# Mutating a helical minibinder against RhaS

An isoleucine on one helix of RhaS lay between the side chains of a small binder, met by aromatic rings from the binder's first helix and another isoleucine from its third. RhaS is an HTH-type transcriptional activator from Gammaproteobacteria, and the binder had 63 residues.

Target sequence: MSGSIDISQLLGNSAYGRPEHDHSRQVLTLLIETEQAIHCDPNIASTYLNKAISLLADEDQRKHSSHKYRGGLAGWQILRVDTFVNEHINHCIRTTELASLLGLSVSHFSHAFKKKTGMTPMTYVAAARVDAARRFMLCSANSLSEVALSHGFCDQSHFCRVFKRETGFSPQSWRKLHAPNARLQTT

Starting binder: SSYEYFLELFEKMAKILEENDPKEGEKRVKKLLKRFGFHDPKLVEILIRIAKLIVRLFKKFSQ

Structure prediction before any mutation:
Amino acid sequence: MSGSIDISQLLGNSAYGRPEHDHSRQVLTLLIETEQAIHCDPNIASTYLNKAISLLADEDQRKHSSHKYRGGLAGWQILRVDTFVNEHINHCIRTTELASLLGLSVSHFSHAFKKKTGMTPMTYVAAARVDAARRFMLCSANSLSEVALSHGFCDQSHFCRVFKRETGFSPQSWRKLHAPNARLQTT
Amino acid sequence: SSYEYFLELFEKMAKILEENDPKEGEKRVKKLLKRFGFHDPKLVEILIRIAKLIVRLFKKFSQ
Repeated sequence: MSGSIDISQLLGNSAYGRPEHDHSRQVLTLLIETEQAIHCDPNIASTYLNKAISLLADEDQRKHSSHKYRGGLAGWQILRVDTFVNEHINHCIRTTELASLLGLSVSHFSHAFKKKTGMTPMTYVAAARVDAARRFMLCSANSLSEVALSHGFCDQSHFCRVFKRETGFSPQSWRKLHAPNARLQTT
Repeated sequence: SSYEYFLELFEKMAKILEENDPKEGEKRVKKLLKRFGFHDPKLVEILIRIAKLIVRLFKKFSQ
């Protein structure tokens, strides 16, 4: 438990049943009611907001189940991939592993993932690694070789190439610009 | 379920909105939503409005 906001506890139980089939108008009404109640009765505001979320989820589930190939992957599938990538950032990640995570062939997964996200799976992984490395370099003076290996890159040369592609800067230039006083920790 | 997926999505959006000023937060949330396949501008606006309300509610319950 990383200290994330517990939205389920915040919103509490929903007292309202499932509304009519025209969800768009009802969602907007519930948001207005939430906004009006939020200062004086936040428990009621939570109830209205939870209902609005439930309506959106119901419409999304209905829409998703009626389309076989159209839209590619579902949002929960992207979320599962994102979670896996971030949990395994410092290890080898292969497209086959990501496809297996979702129970799809590599070909189907690669096509659907790019259609949905605009990125190939390996470009997505590289971007996640660069983002993690960037955050790490803000607070550490570890050598670029150490940063590369601890973030899943083969070596420093590979890391620098990908980092520049993703950020427009070499890692050394980026660190000088954004973390000029970082010092080596004896770790 | 789709409901649990939306709760996780809103949790990510709320974190971004809390960590950034309003303009940068909204920009980052729009990028996140596009990546998760939300391209309809009207739906995106609704999702962002919900995430902002979630942040406001957290503040009320945290006081």

All structures and binding effects described here were computed, not measured. Each step mutated the best design so far, called the reference, and was compared with it. Mutations always refer to the binder.

## Step 1: Leu7Ala + Lys60Ile

Leu7, in helix 1, touched target Ile53, while Lys60, in helix 3, lay against target Ile38 and His39. The pair was predicted to be tolerated, and the reference stayed. Ala7 made no lasting contact, and Ile60 kept Ile38 but exchanged His39 for Pro42. Neither original side chain seemed essential, though opposing effects could have cancelled.

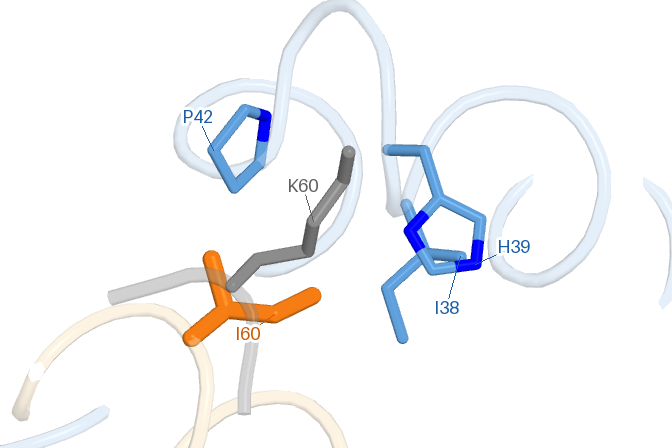
Lys60Ile beside target Ile38, His39 and Pro42, with the old side chain gray, the new one orange and target residues blue. Dashes in these pictures mark polar contacts in a single prediction; the discussion ignores those that don't recur across predictions.

## Step 2: Arg49Lys

Arg49, in helix 3, rested on target Leu31 and formed a salt bridge with target Glu35. Predicted binding was unchanged, so arginine remained. Lysine preserved both interactions, and binder Arg56 also paired with Glu35. Either long, positive side chain apparently suited this spot.

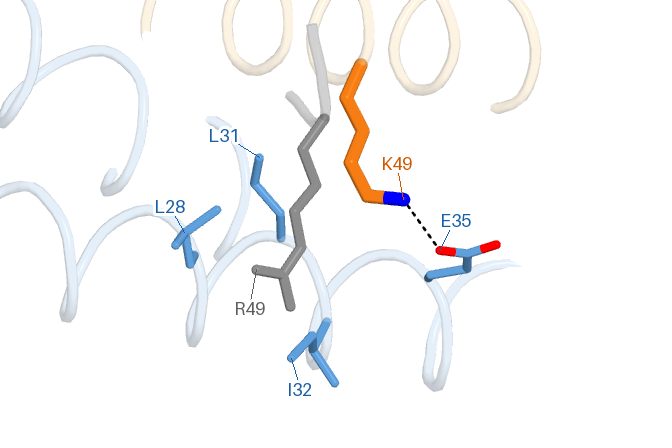
Arg49Lys with target Leu28, Leu31, Ile32 and Glu35.

## Step 3: Leu53Ile + Phe58Leu

In helix 3, Leu53 contacted target Leu31, Thr34, Glu35 and Leu49, whereas Phe58 had no stable partner on RhaS. The variant ranked about level and was not kept. Ile53 reached the same residues, as might be expected of an equally sized hydrophobic group, and Leu58 stayed out of the interface.

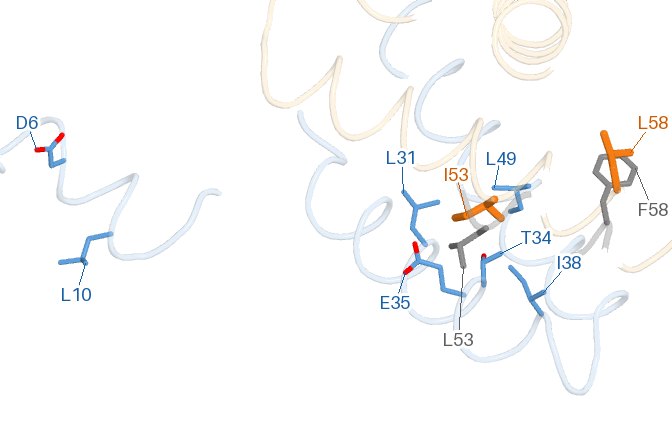
Leu53Ile + Phe58Leu, with target residues including Leu31, Thr34, Glu35 and Leu49.

## Step 4: Phe36Met

Phe36, in helix 2, sat against target Ile78 and Leu79. The mutation was predicted to be advantageous, and this design became the reference. Methionine retained both contacts and also reached target Asp82. A flexible chain may have fitted more easily than a rigid ring, so the benefit need not have come from the added contact.

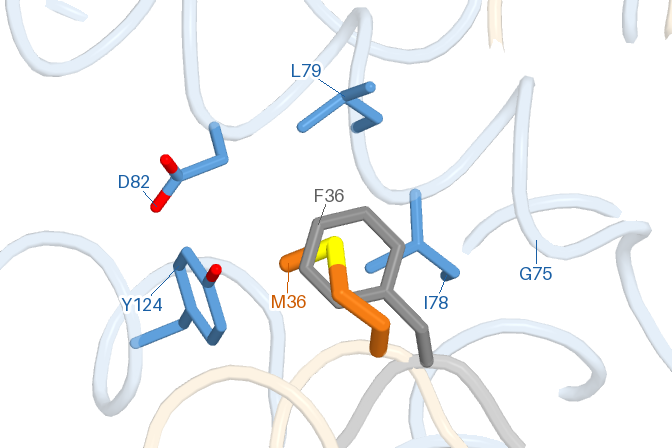
Phe36Met near target Ile78, Leu79, Asp82 and Tyr124.

## Step 5: Tyr3Leu + Leu57Met

Tyr3, in helix 1, hydrogen-bonded to target Asn50 and covered target Ile53, Ser54 and Ala57. Leu57, in helix 3, nestled among target Ile38, Pro42, Ala45, Ser46 and Leu49. The variant ranked far lower and was discarded. Leu3 reached only Ala57, with no hydroxyl for the hydrogen bond, while Met57 lost Pro42 and Leu49. Either loss could have been responsible.

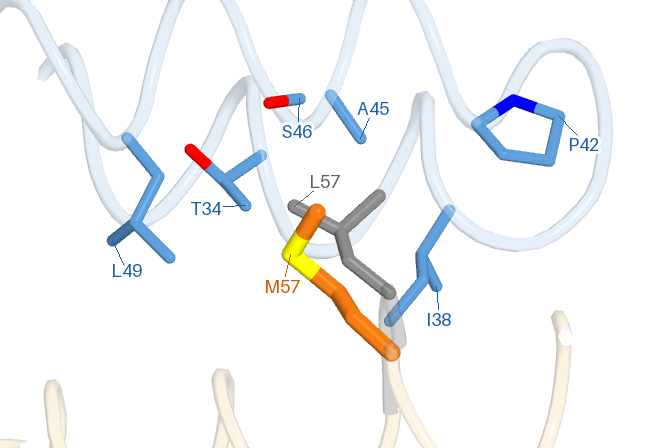
Leu57Met among target Ile38, Pro42, Ala45, Ser46 and Leu49.

## Step 6: Met36Ser + Phe61Val

Met36 touched target Ile78, Leu79 and Asp82, and Phe61, near the end of helix 3, touched target Pro42 and Asn43. Predicted binding was essentially unchanged, and the reference stood. Ser36 merely grazed target Lys116, and Val61 only brushed Pro42. The contacts did not explain why so much packing could go, but the result hinted that removing the ring at position 36 had mattered more than adding methionine.

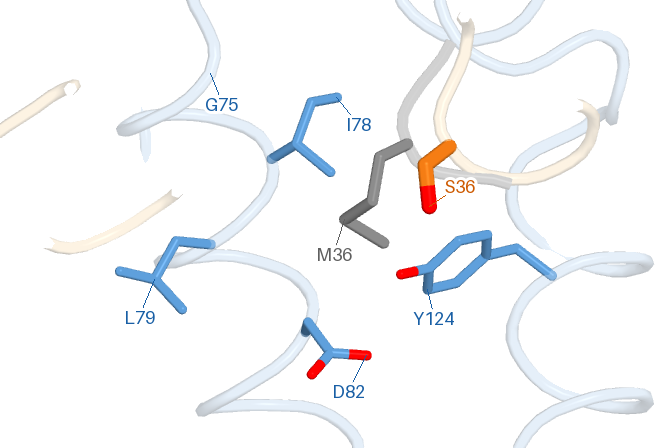
Met36Ser near target Ile78, Leu79, Asp82 and Tyr124.

## Step 7: Glu8Asp

Glu8, in helix 1, leaned on target Leu79 and hydrogen-bonded to target Thr83. Shortening it was predicted to be tolerated, though glutamate was retained. Aspartate scarcely reached Leu79 and lost the hydrogen bond, suggesting that these interactions contributed little.

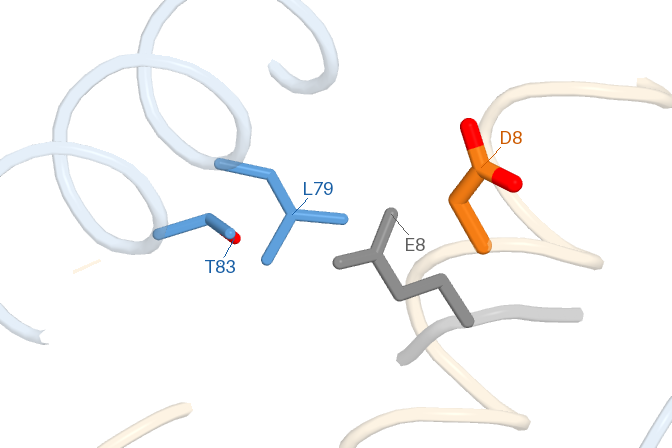
Glu8Asp beside target Leu79 and Thr83.

## Step 8: Arg49Lys

This mutation was now tested alongside Met36, with Arg49 still contacting target Leu31 and Glu35. The variant ranked about the same and was not adopted. Lysine again kept the packing and the salt bridge, supporting the idea that charge and reach were sufficient here.

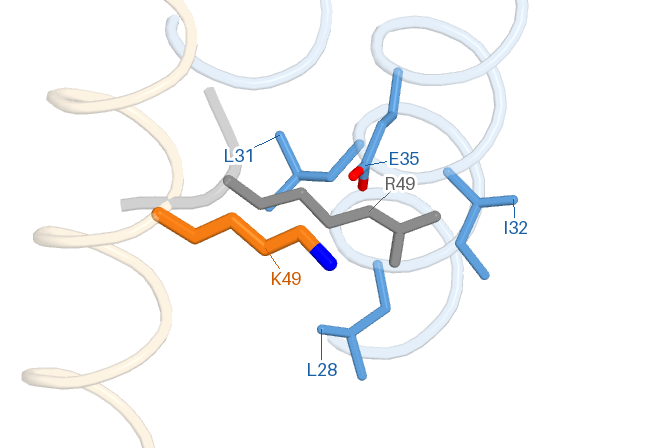
Arg49Lys with target Leu28, Leu31, Ile32 and Glu35.

## Step 9: Leu57Phe

Leu57 occupied the patch formed by target Ile38, Pro42, Ala45, Ser46 and Leu49. Phenylalanine was expected to reduce affinity sharply and was rejected. The binder could no longer be placed reliably, so new contacts could not be assigned. Since this mutation stood alone, it suggested that the patch required a particular shape as well as hydrophobicity.

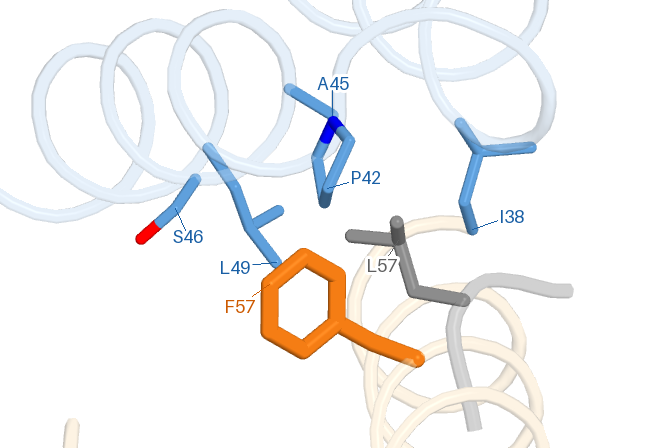
Leu57Phe with target Ile38, Pro42, Ala45, Ser46 and Leu49.

## Step 10: Arg35Leu + Leu53His

Arg35, in helix 2, formed a salt bridge with target Asp82 and lay against target Tyr124. Leu53 touched target Leu31, Thr34, Glu35 and Leu49. Predicted binding was reduced, and the pair was dropped.

The binder shifted on the target. Leu35 contacted Thr117 and Tyr124 but could not form the salt bridge. His53 left Leu31, Thr34 and Leu49, touching Ile38 and hydrogen-bonding to Glu35 and His39. The new polar bonds apparently did not offset the lost packing, the lost charge pair, or both.

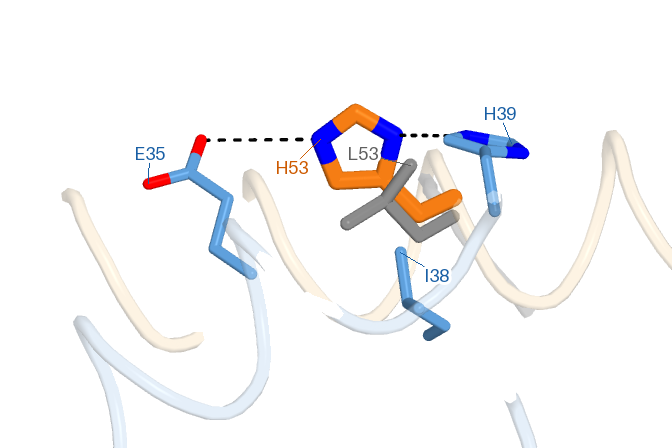
Leu53His with target Glu35, Ile38 and His39, the old binder superimposed on the new pose.

## Step 11: Tyr3Ser + Leu53Trp

Tyr3 spanned target Asn50, Ile53, Ser54 and Ala57, while Leu53 lay between target Leu31, Thr34, Glu35 and Leu49. The combination was predicted to be severely damaging and was set aside. No dependable binding arrangement emerged. Serine may have been too short, tryptophan too bulky, or both.

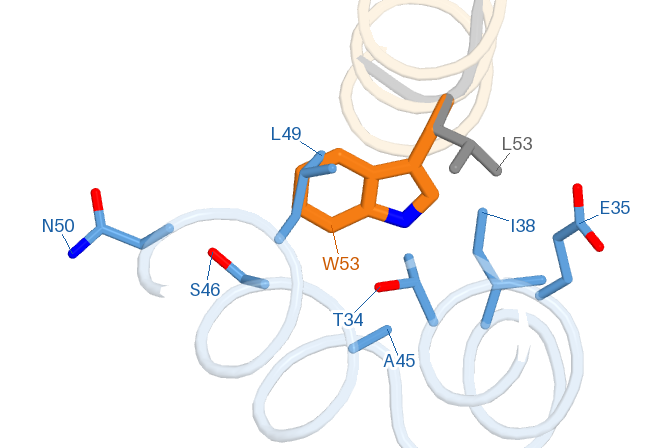
Leu53Trp near target Thr34, Glu35, Ile38 and Leu49, the variant overlaid on the earlier design's pose.

## Step 12: Leu47Phe + Ile50Pro

In helix 3, Leu47 just skimmed target Leu56, and Ile50 pressed against target Leu31, Leu49 and Ile53. The variant ranked much lower, leaving the reference in place. Its position on RhaS was uncertain. Proline lacks the backbone NH that a helix needs and was the likelier cause, although Phe47 was not tested separately.

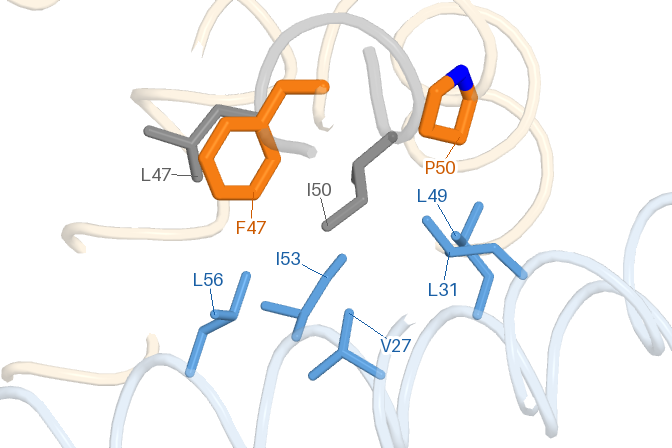
Leu47Phe + Ile50Pro near target Leu31, Leu49, Ile53 and Leu56, the variant overlaid on the earlier design's pose.

## Step 13: Tyr3Glu + Leu57Gln

Tyr3 supplied the hydrogen bond to target Asn50 and packing around target Ile53, while Leu57 filled the patch by target Ile38 and Pro42. Predicted binding was greatly reduced, and neither mutation was kept. The modelled complex was too uncertain to interpret. Polar replacements probably suited these largely nonpolar contacts poorly, but their shares of the loss were unknown.

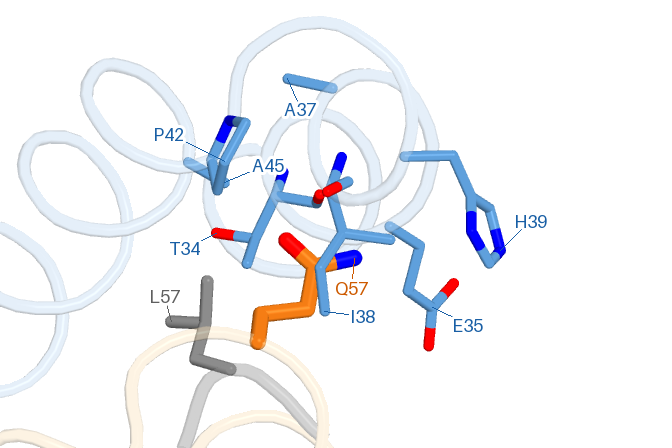
Leu57Gln near target Ile38, Pro42 and Ala45, the variant overlaid on the earlier design's pose.

## Step 14: Ser2Leu + Phe10Leu

In helix 1, Ser2 touched target Ala57 and hydrogen-bonded to target Asp60 and Gln61, while Phe10 rested on target Ile53. This pair was expected to reduce affinity substantially and was not carried forward. Leu2 only contacted Gln61, without hydrogen bonds, and Leu10 still met Ile53. Losing the serine hydroxyl was a plausible cause, though the missing ring could also have mattered.

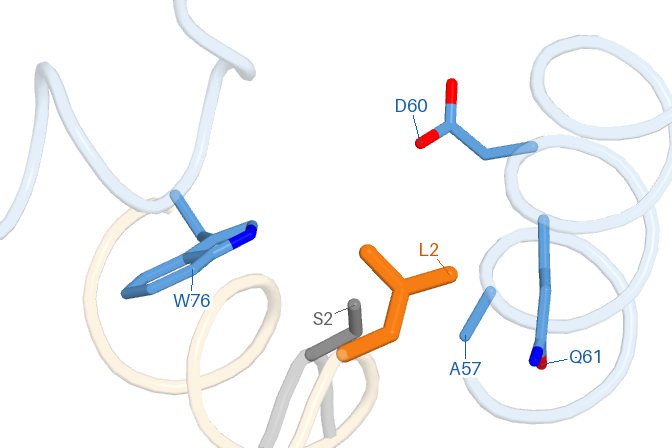
Ser2Leu with target Ala57, Asp60, Gln61 and Trp76.

## Step 15: Ile16Arg + Leu32Trp

Neither Ile16, in helix 1, nor Leu32, in helix 2, made steady contact with RhaS. The variant ranked higher and became the reference.

Arg16 formed a salt bridge with target Asp82, despite lying near the like charge of target Arg135. Trp32 packed against target Leu79 and Asp82, with hydrogen bonds to Asp82 and Tyr124. Binder Lys12 also gained a hydrogen bond to target Thr83, while Met36 lost Leu79. Longer side chains probably extended the interface across this mixed polar and nonpolar surface, although neither mutation could be credited alone.

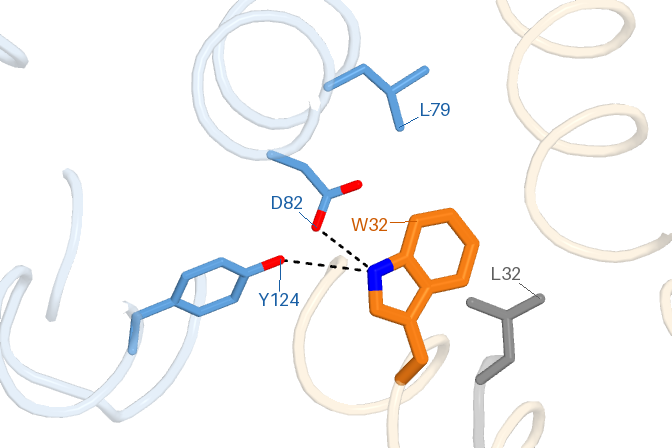
Leu32Trp with target Leu79, Asp82 and Tyr124.

## The resulting design

The best design carried Ile16Arg + Leu32Trp + Phe36Met. It ranked far higher than the starting binder, with a confidently predicted interface.

Final binder: SSYEYFLELFEKMAKRLEENDPKEGEKRVKKWLKRMGFHDPKLVEILIRIAKLIVRLFKKFSQ

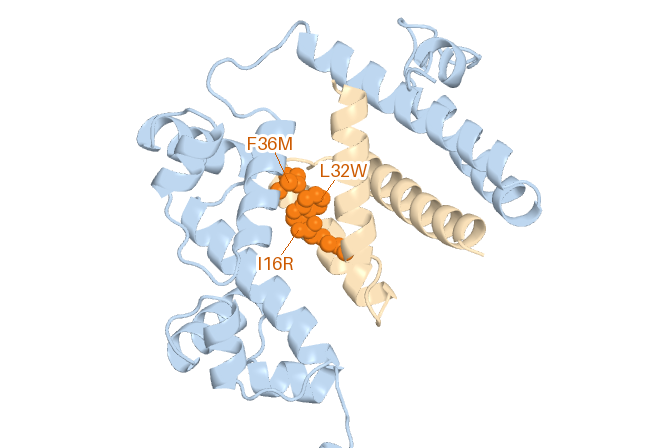
The whole final complex, with the target pale blue, the binder pale orange and side chains that differ from the start as orange spheres.

## What the predictions favored against RhaS

Along the target surface from Leu31 to Ile53, the predictions favored medium-sized aliphatic groups on binder helix 3: isoleucine at 50, leucine or isoleucine at 53, and leucine at 57. Arginine or lysine at binder position 49 complemented target Glu35. On helix 1, they favored keeping Ser2 for target Asp60, Tyr3 for target Asn50 and Ile53, and Phe10 for target Ile53, although these were only mutated in pairs.

Around target Leu79, Asp82 and Tyr124, they favored binder Arg16 together with Trp32, and methionine over phenylalanine at 36. Binder positions 7, 8, 58, 60 and 61 appeared more permissive.

The clearest thing to avoid was phenylalanine at binder position 57. Paired mutations also argued against proline within helix 3, large aromatic or polar groups at 53, methionine or glutamine at 57, and replacing Ser2, Tyr3 or Arg35 with side chains unable to make their polar contacts.